# Design review: a minibinder for an ArsR family regulator

This site asks a binder to cover nonpolar surface while accommodating the charges around it. The target, an ArsR family transcriptional regulator from a Clostridiales bacterium, presents cysteines and hydrophobic side chains among both acidic and basic residues, spread over helices, loops and strands. All structures and binding effects described here are computed, and none has been measured.

Target sequence: MNKQYGNYAKIFKALSDPKRVRIVDLLSCGEMCGCVLLKCFEVTQPTLAHDMKVLTEAGVVTSRREGKRTLYSLNMKTLEDIRKHIDEIQRNNADKSHR

Starting binder, 94 residues: SESDEEDEEFDKLLKEMQKILNKILKNGIDEENLKKLAKLLLELNGVDGYEEEAEKFVKEYVKEAKKKGKKEIDEEEFMDFLKAFNKFIHQIAN

Predicted structure:
Amino acid sequence: MNKQYGNYAKIFKALSDPKRVRIVDLLSCGEMCGCVLLKCFEVTQPTLAHDMKVLTEAGVVTSRREGKRTLYSLNMKTLEDIRKHIDEIQRNNADKSHR
Amino acid sequence: SESDEEDEEFDKLLKEMQKILNKILKNGIDEENLKKLAKLLLELNGVDGYEEEAEKFVKEYVKEAKKKGKKEIDEEEFMDFLKAFNKFIHQIAN
């Protein structure tokens, strides 16, 4: 229970930055090579490396190695868990309002 | 070996992509460089046989950008292009 809310908080914190939201949006239609992401967001390499670490440690993004490539994808289970939690909050509130 | 040759081809593709990205970000909207990038993105995703569709996608993207009076692609518009093209790739590949 405390671990679950800690996980939610970590996910929201990971998504609290516009650049990280854009990275997630780019990945929404399929996996992408980190080489492409790095070049497209090349403000500074340490800055983008930090963003990918934050997303990965929060479980929002997963990665795999293929030869020299690192390929990033959304972790749809993590996103689904957050979606279900938000839906439950909304459903509970609607039930109270309907009374 | 075949594994070494595949690694060399991948490295060559990445170097070519880097050159094209630098030209696009430095020089702005250039249909020819966006077509080259689109073809490289297809190749990196293992998508074969859709080069004409990718060129059409780029032509429409550039046409719409020019209608809005854009002469250069800033970082924001380039990110929008990549999202739209990534959607296109995974729609035709799946």
């Amino acid at each position: 229970m405390n671990k679950q809310y800690g996980n939610y908080a970590k996910i929201f914190k990971a998504l609290s930055d516009p650049k990280r939201v854009r990275i997630v949006d780019l990945l929404s239609c399929g996996e992408m090579c980190g080489c492409v992401l790095l070049k497209c967001f090349e403000v500074t390499q340490p800055t983008l490396a930090h963003d990918m670490k934050v997303l990965t440690e929060a479980g929002v993004v997963t990665s795999r190695r293929e030869g020299k490539r690192t390929l990033y994808s959304l972790n749809m289970k993590t996103l689904e868990d957050i979606r279900k939690h938000i839906d439950e909050i909304q459903r509970n509130n609607a039930d109270k309002s309907h009374r | 070996s075949e594994s070494d040759e595949e690694d060399e081809e991948f490295d060559k593709l990445l170097k070519e992509m880097q050159k094209i990205l630098n030209k696009i970000l430095k020089n702005g909207i250039d249909e020819e460089n966006l077509k080259k990038l689109a073809k490289l993105l297809l190749e990196l995703n293992g998508v074969d046989g859709y080069e004409e569709e990718a060129e059409k996608f780029v032509k429409e993207y550039v046409k719409e950008a020019k209608k809005k009076g854009k002469k250069e692609i800033d970082e924001e518009e380039f990110m929008d292009f990549l999202k739209a093209f990534n959607k296109f790739i995974h729609q035709i590949a799946n």

Mutations are always in the binder, and target residues are labelled as such. Each design is compared with the baseline, the best design up to that point, and its mutations carry forward only if it becomes the new baseline.

## Helices 1 and 4: the polar margins

The first design is D11→E + L21→Y. D11 forms a salt bridge with target K68, and L21 rests against target K39. The calculation has no real preference between this and the start. E11 makes no lasting contact, Y21 only grazes target E42, and binder N86 loses its hydrogen bond to the backbone of target L26. The contacts do not explain why these losses cost so little.

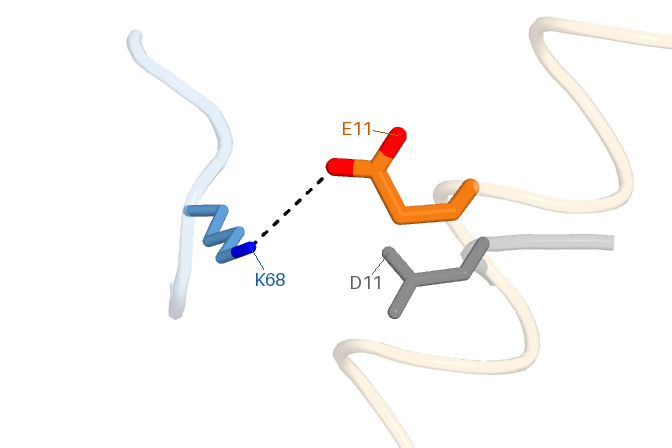
D11→E beside target K68, with the old side chain in gray, the new one in orange and the target residue in blue. Throughout, dashed lines are the polar contacts of just the one model drawn; the text follows the consensus of the predictions, so the two can differ.

E2→S changes a residue at the start of helix 1 that has no consistent target contact. The prediction is essentially unchanged. Serine also stays clear of the target, which probably makes the charge here unimportant.

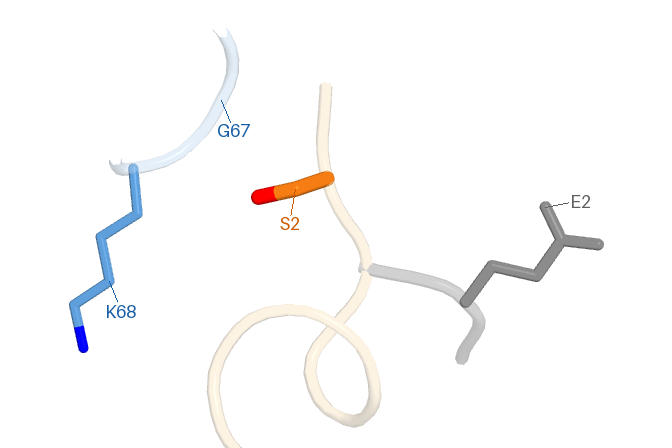
E2→S with target G67 and K68, the old binder superimposed on the new pose.

In helix 4, D80→S replaces an aspartate that just brushes target R22. The calculation is indifferent. Serine holds no contact, suggesting that the aspartate contributes little despite the nearby positive charge.

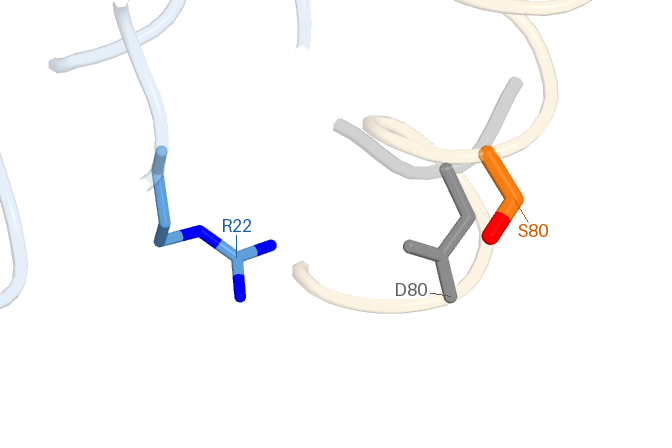
D80→S with target R22.

## Helix 2 and the neighboring contacts of helices 1 and 4

L41→I alters a helix 2 leucine in marginal contact with target V36. This design is favored by the calculation and becomes the baseline. Isoleucine touches that valine just as lightly, but its surroundings shift. Binder L44 now meets target C35, the backbone of binder E43 hydrogen-bonds to target R69, and binder M17 settles against target K39 as binder Q18 eases away. Branching closer to the backbone may adjust how the helices pack, making the benefit indirect.

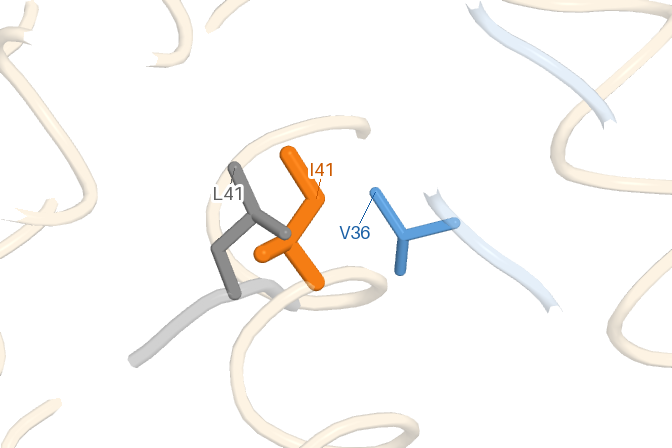
L41→I with target V36.

Q18→E puts an acid in place of the glutamine that now only skims target K39. It is neither favored nor disfavored. E18 forms a salt bridge with the lysine, but the attraction may be offset by the cost of partly removing water from the charges.

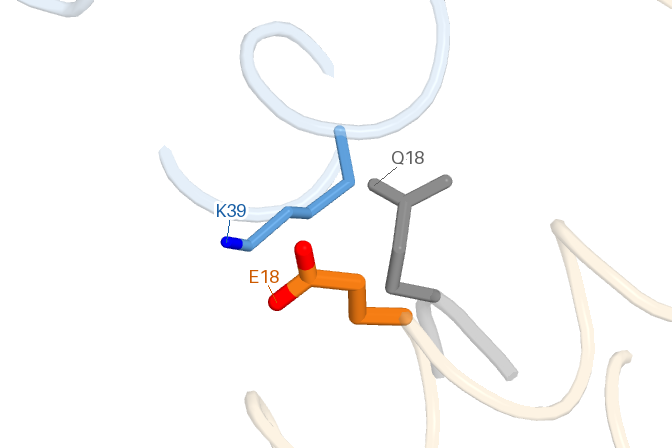
Q18→E with target K39.

In N45→Y + H90→N, both original residues hydrogen-bond to the target backbone, N45 at target C33 and H90 at target E31. H90 also lies along target C29, G30 and E31. The pair comes out level with the baseline. Both hydrogen bonds survive. Y45 adds packing against target M32 and C33 and a backbone hydrogen bond to target R69, while binder E43 loses its own bond to that arginine and N90 packs only against target G30. Gains and losses plausibly cancel.

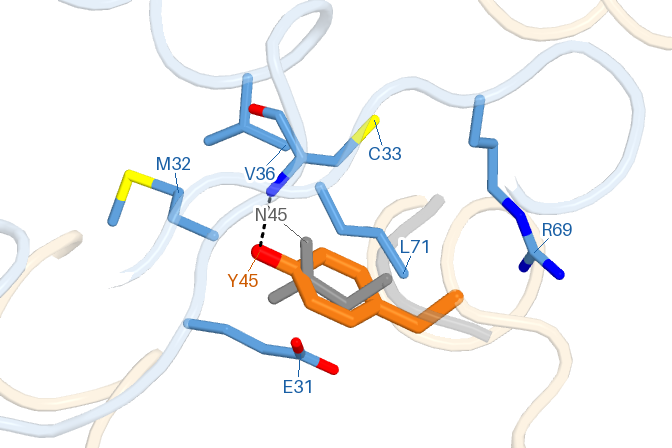
N45→Y among target E31, M32, C33, V36, R69 and L71.

E6→L + K83→R changes a glutamate with no stable contact and a lysine salt-bridged to target D25. The calculation shows no preference. L6 reaches target K68, apparently to little effect, and R83 preserves the salt bridge, as expected of another long, positive side chain.

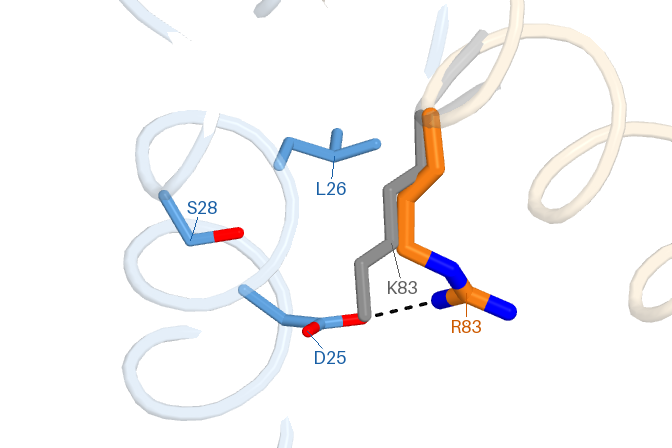
K83→R with target D25, L26 and S28.

Q18→Y returns to the glutamine in light contact with target K39. The calculation strongly disfavors it. No reliable bound arrangement emerges, so there are no new contacts to interpret. Since glutamine and glutamate are both accepted, one possibility is that the position cannot accommodate a bulky, rigid ring.

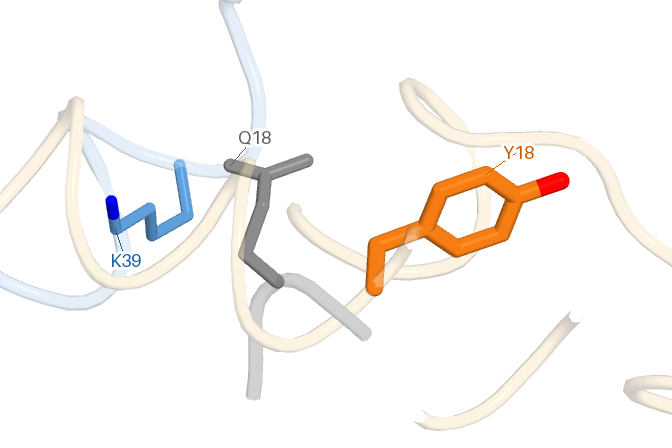
Q18→Y with target K39, the variant superimposed on the earlier design's pose.

E6→K + L14→G reverses a charge that makes no steady contact and removes a side chain resting on target C35. The result is about even with the baseline. K6 stays off the target, G14 grazes target K39, and binder E76 gains a salt bridge to target R22. Binder E75 also no longer sits close to the like charge of target E42. These shifts may compensate for the lost packing and for glycine's tendency to destabilize helices.

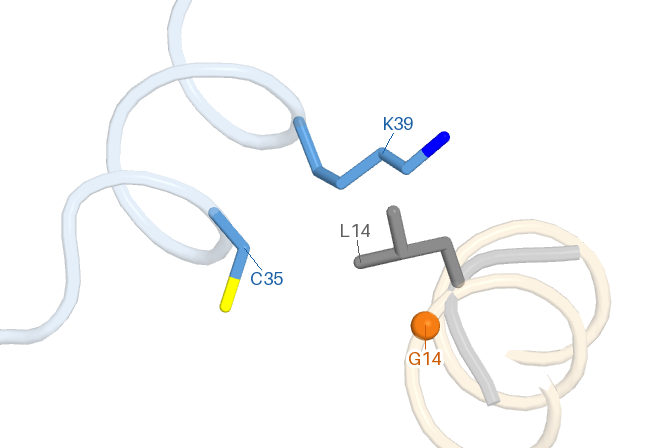
L14→G with target C35 and K39.

## Helices 4 and 1 against the target's helical face

M79→F + K87→R changes two helix 4 residues. M79 sits against target R22, L26, C40 and F41, and K87 against target C29. The calculation favors the pair, and both mutations enter the baseline. F79 packs against target R22, L26 and F41, while R87 stays on target C29. Binder E76 gains a salt bridge to target R22, and binder L82 reaches target V36. A flat aromatic ring may suit this largely nonpolar patch, and arginine offers a broader tip than lysine, but their contributions cannot be separated here.

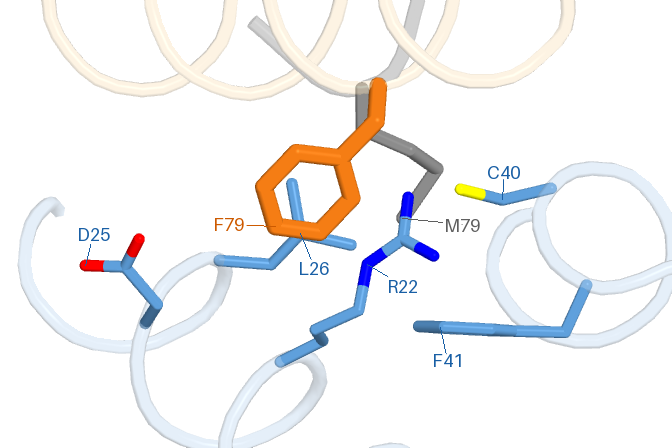
M79→F among target R22, D25, L26, C40 and F41.

L21→F enlarges the leucine lying against target K39. The predicted effect is negligible. The ring packs against target E42 instead, and binder M17 loses contact with target V36. As with tyrosine earlier, an aromatic residue seems to relocate the contact without improving it.

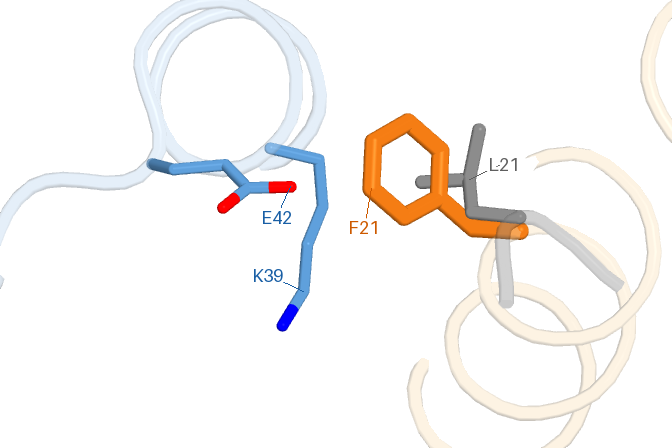
L21→F with target K39 and E42.

L25→K + E75→D involves two neighbors of target E42: L25 touches it faintly, and E75 holds a like charge close by. This design is favored by the calculation and takes over as the baseline. K25 forms a salt bridge with the target glutamate, while D75 remains near it. A positive charge probably eases this cluster of acids, although the shorter side chain of D75 could also contribute.

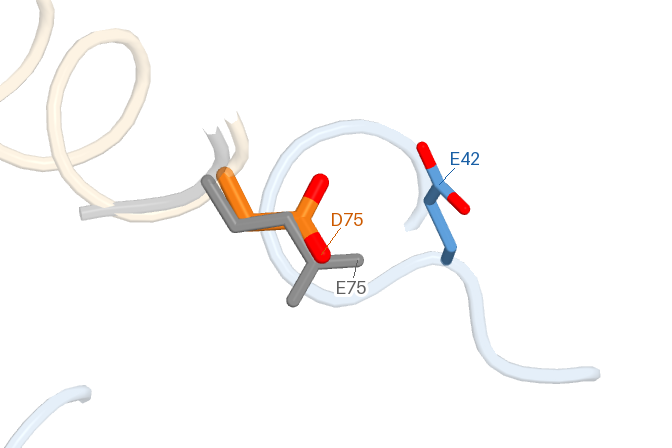
E75→D with target E42.

Next is Q18→E + I92→V. In this baseline Q18 packs against target K39 and hydrogen-bonds to it, while I92 has no persistent contact. The calculation rates the two designs alike. E18 again forms a salt bridge, and V92 remains off the target. Binder F10 picks up target C33, and binder F78 picks up target K39. Exchanging one polar interaction for another appears to be an even trade.

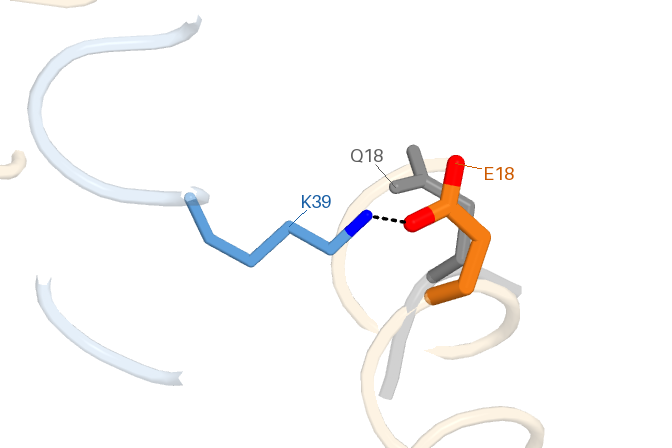
Q18→E beside target K39.

D75→T + R87→Q neutralizes the acid near target E42 and the arginine on target C29. The pair is disfavored by the calculation. T75 packs against target T44 and Q87 still meets target C29, but binder K25 loses its salt bridge and binder L82 leaves target V36. Those losses, or the loss of arginine itself, may outweigh the relief of charge repulsion and some new packing by binder L21 and I41.

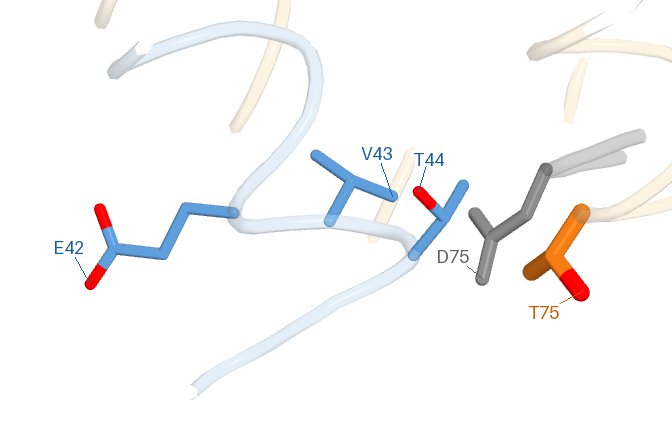
D75→T with target E42, V43 and T44.

R87→V changes only the arginine resting on target C29. The calculation disfavors it. Valine still contacts the cysteine, and binder F10 gains target C33, so the contacts offer no clear explanation. Arginine's reach or charge may matter, or the β-branched valine may sit poorly in helix 4.

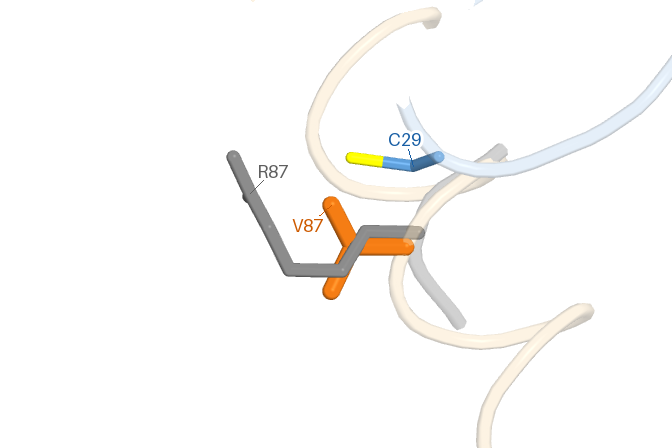
R87→V with target C29.

F79→I + L82→A replaces the ring covering target R22, D25, L26 and F41, along with the leucine against target V36 and C40. This design is disfavored. I79 still reaches target R22, L26, C40 and F41, but A82 only brushes target L26, M32 and C40. The smaller side chains probably fill the nonpolar patch less completely, though neither can be blamed alone.

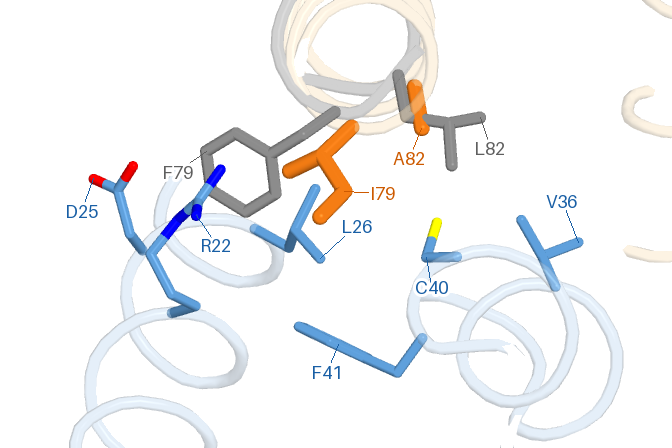
F79→I + L82→A among target R22, D25, L26, V36, C40 and F41.

L14→V + F79→V substitutes valine for the leucine on target C35 and for the same phenylalanine. The calculation disfavors the combination. V14 keeps its contact, whereas V79 meets target R22, L26 and C40 but misses target D25 and F41. Because a design with glycine at binder position 14 is tolerated, loss of the ring is the likelier cause, though this remains an inference.

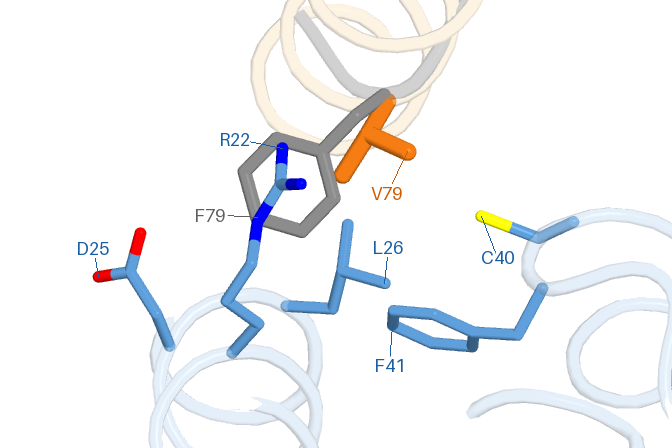
F79→V among target R22, D25, L26, C40 and F41.

M17→L swaps a methionine that spans target V36 and K39. The outcome is neutral. Leucine keeps only the lysine contact, while binder F10 gains target C33. A similarly sized hydrophobic residue seems sufficient.

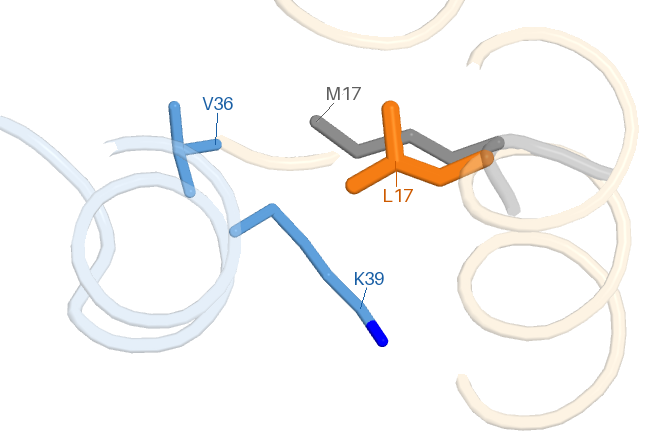
M17→L with target V36 and K39.

F79→Y + K83→F adds a hydroxyl to the ring over target R22, D25, L26 and F41, and replaces the lysine paired with target D25. The calculation neither favors nor disfavors it. Y79 covers much the same patch and hydrogen-bonds to the backbone of target R22, while F83 lies on target D25 and L26. These gains may balance the lost salt bridge and the contacts that binder N86 and H90 no longer make with target G30.

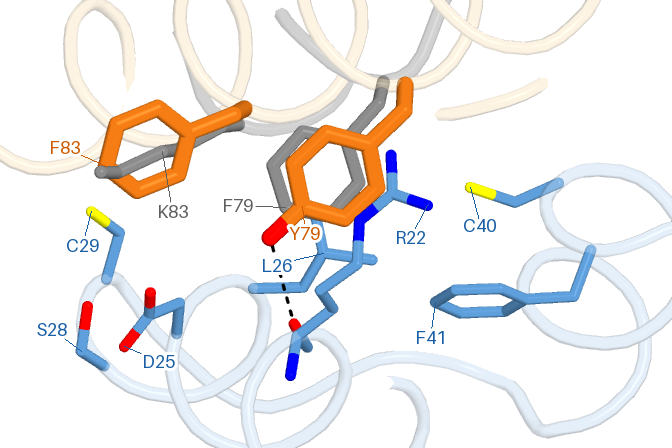
F79→Y + K83→F among target R22, D25, L26, S28, C29, C40 and F41.

## The whole interface

The best design carries L25→K + L41→I + E75→D + M79→F + K87→R. It is strongly favored by the calculation over the start, and its interface is predicted with confidence.

Final sequence: SESDEEDEEFDKLLKEMQKILNKIKKNGIDEENLKKLAKLILELNGVDGYEEEAEKFVKEYVKEAKKKGKKEIDDEEFFDFLKAFNRFIHQIAN

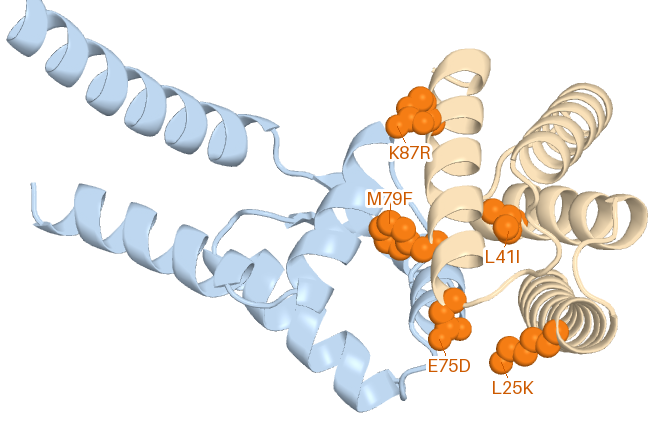
The final complex, with the target in pale blue, the binder in pale orange and side chains that differ from the start as orange spheres.

On binder helix 4, the predictions favor substantial hydrophobic side chains over target L26, V36, C40 and F41: an aromatic ring at position 79, supported by F78 and L82. Around them, binder E76 and K83 pair with target R22 and D25, and binder N86 hydrogen-bonds to the target backbone. Arginine is the preferred choice at binder position 87, although only its advantage over valine is isolated.

On helix 2, the calculation prefers isoleucine to leucine at position 41, apparently because it helps binder E43 and L44 engage target R69 and C35. Helix 1 lays F10, L14, M17 and L21 across target C35, V36 and K39, and tolerates several substitutions along that face. Near target E42, the favored combination is binder K25 with D75.

The predictions argue against tyrosine at binder position 18, where glutamine or glutamate serves, and against valine at 87. They also disfavor neutralizing 75 and 87 together, and designs that shrink 79 along with 82 or 14. An added salt bridge or peripheral contact often leaves predicted binding unchanged, so the favored approach is to keep the nonpolar patch well filled and preserve the complementary charges around it.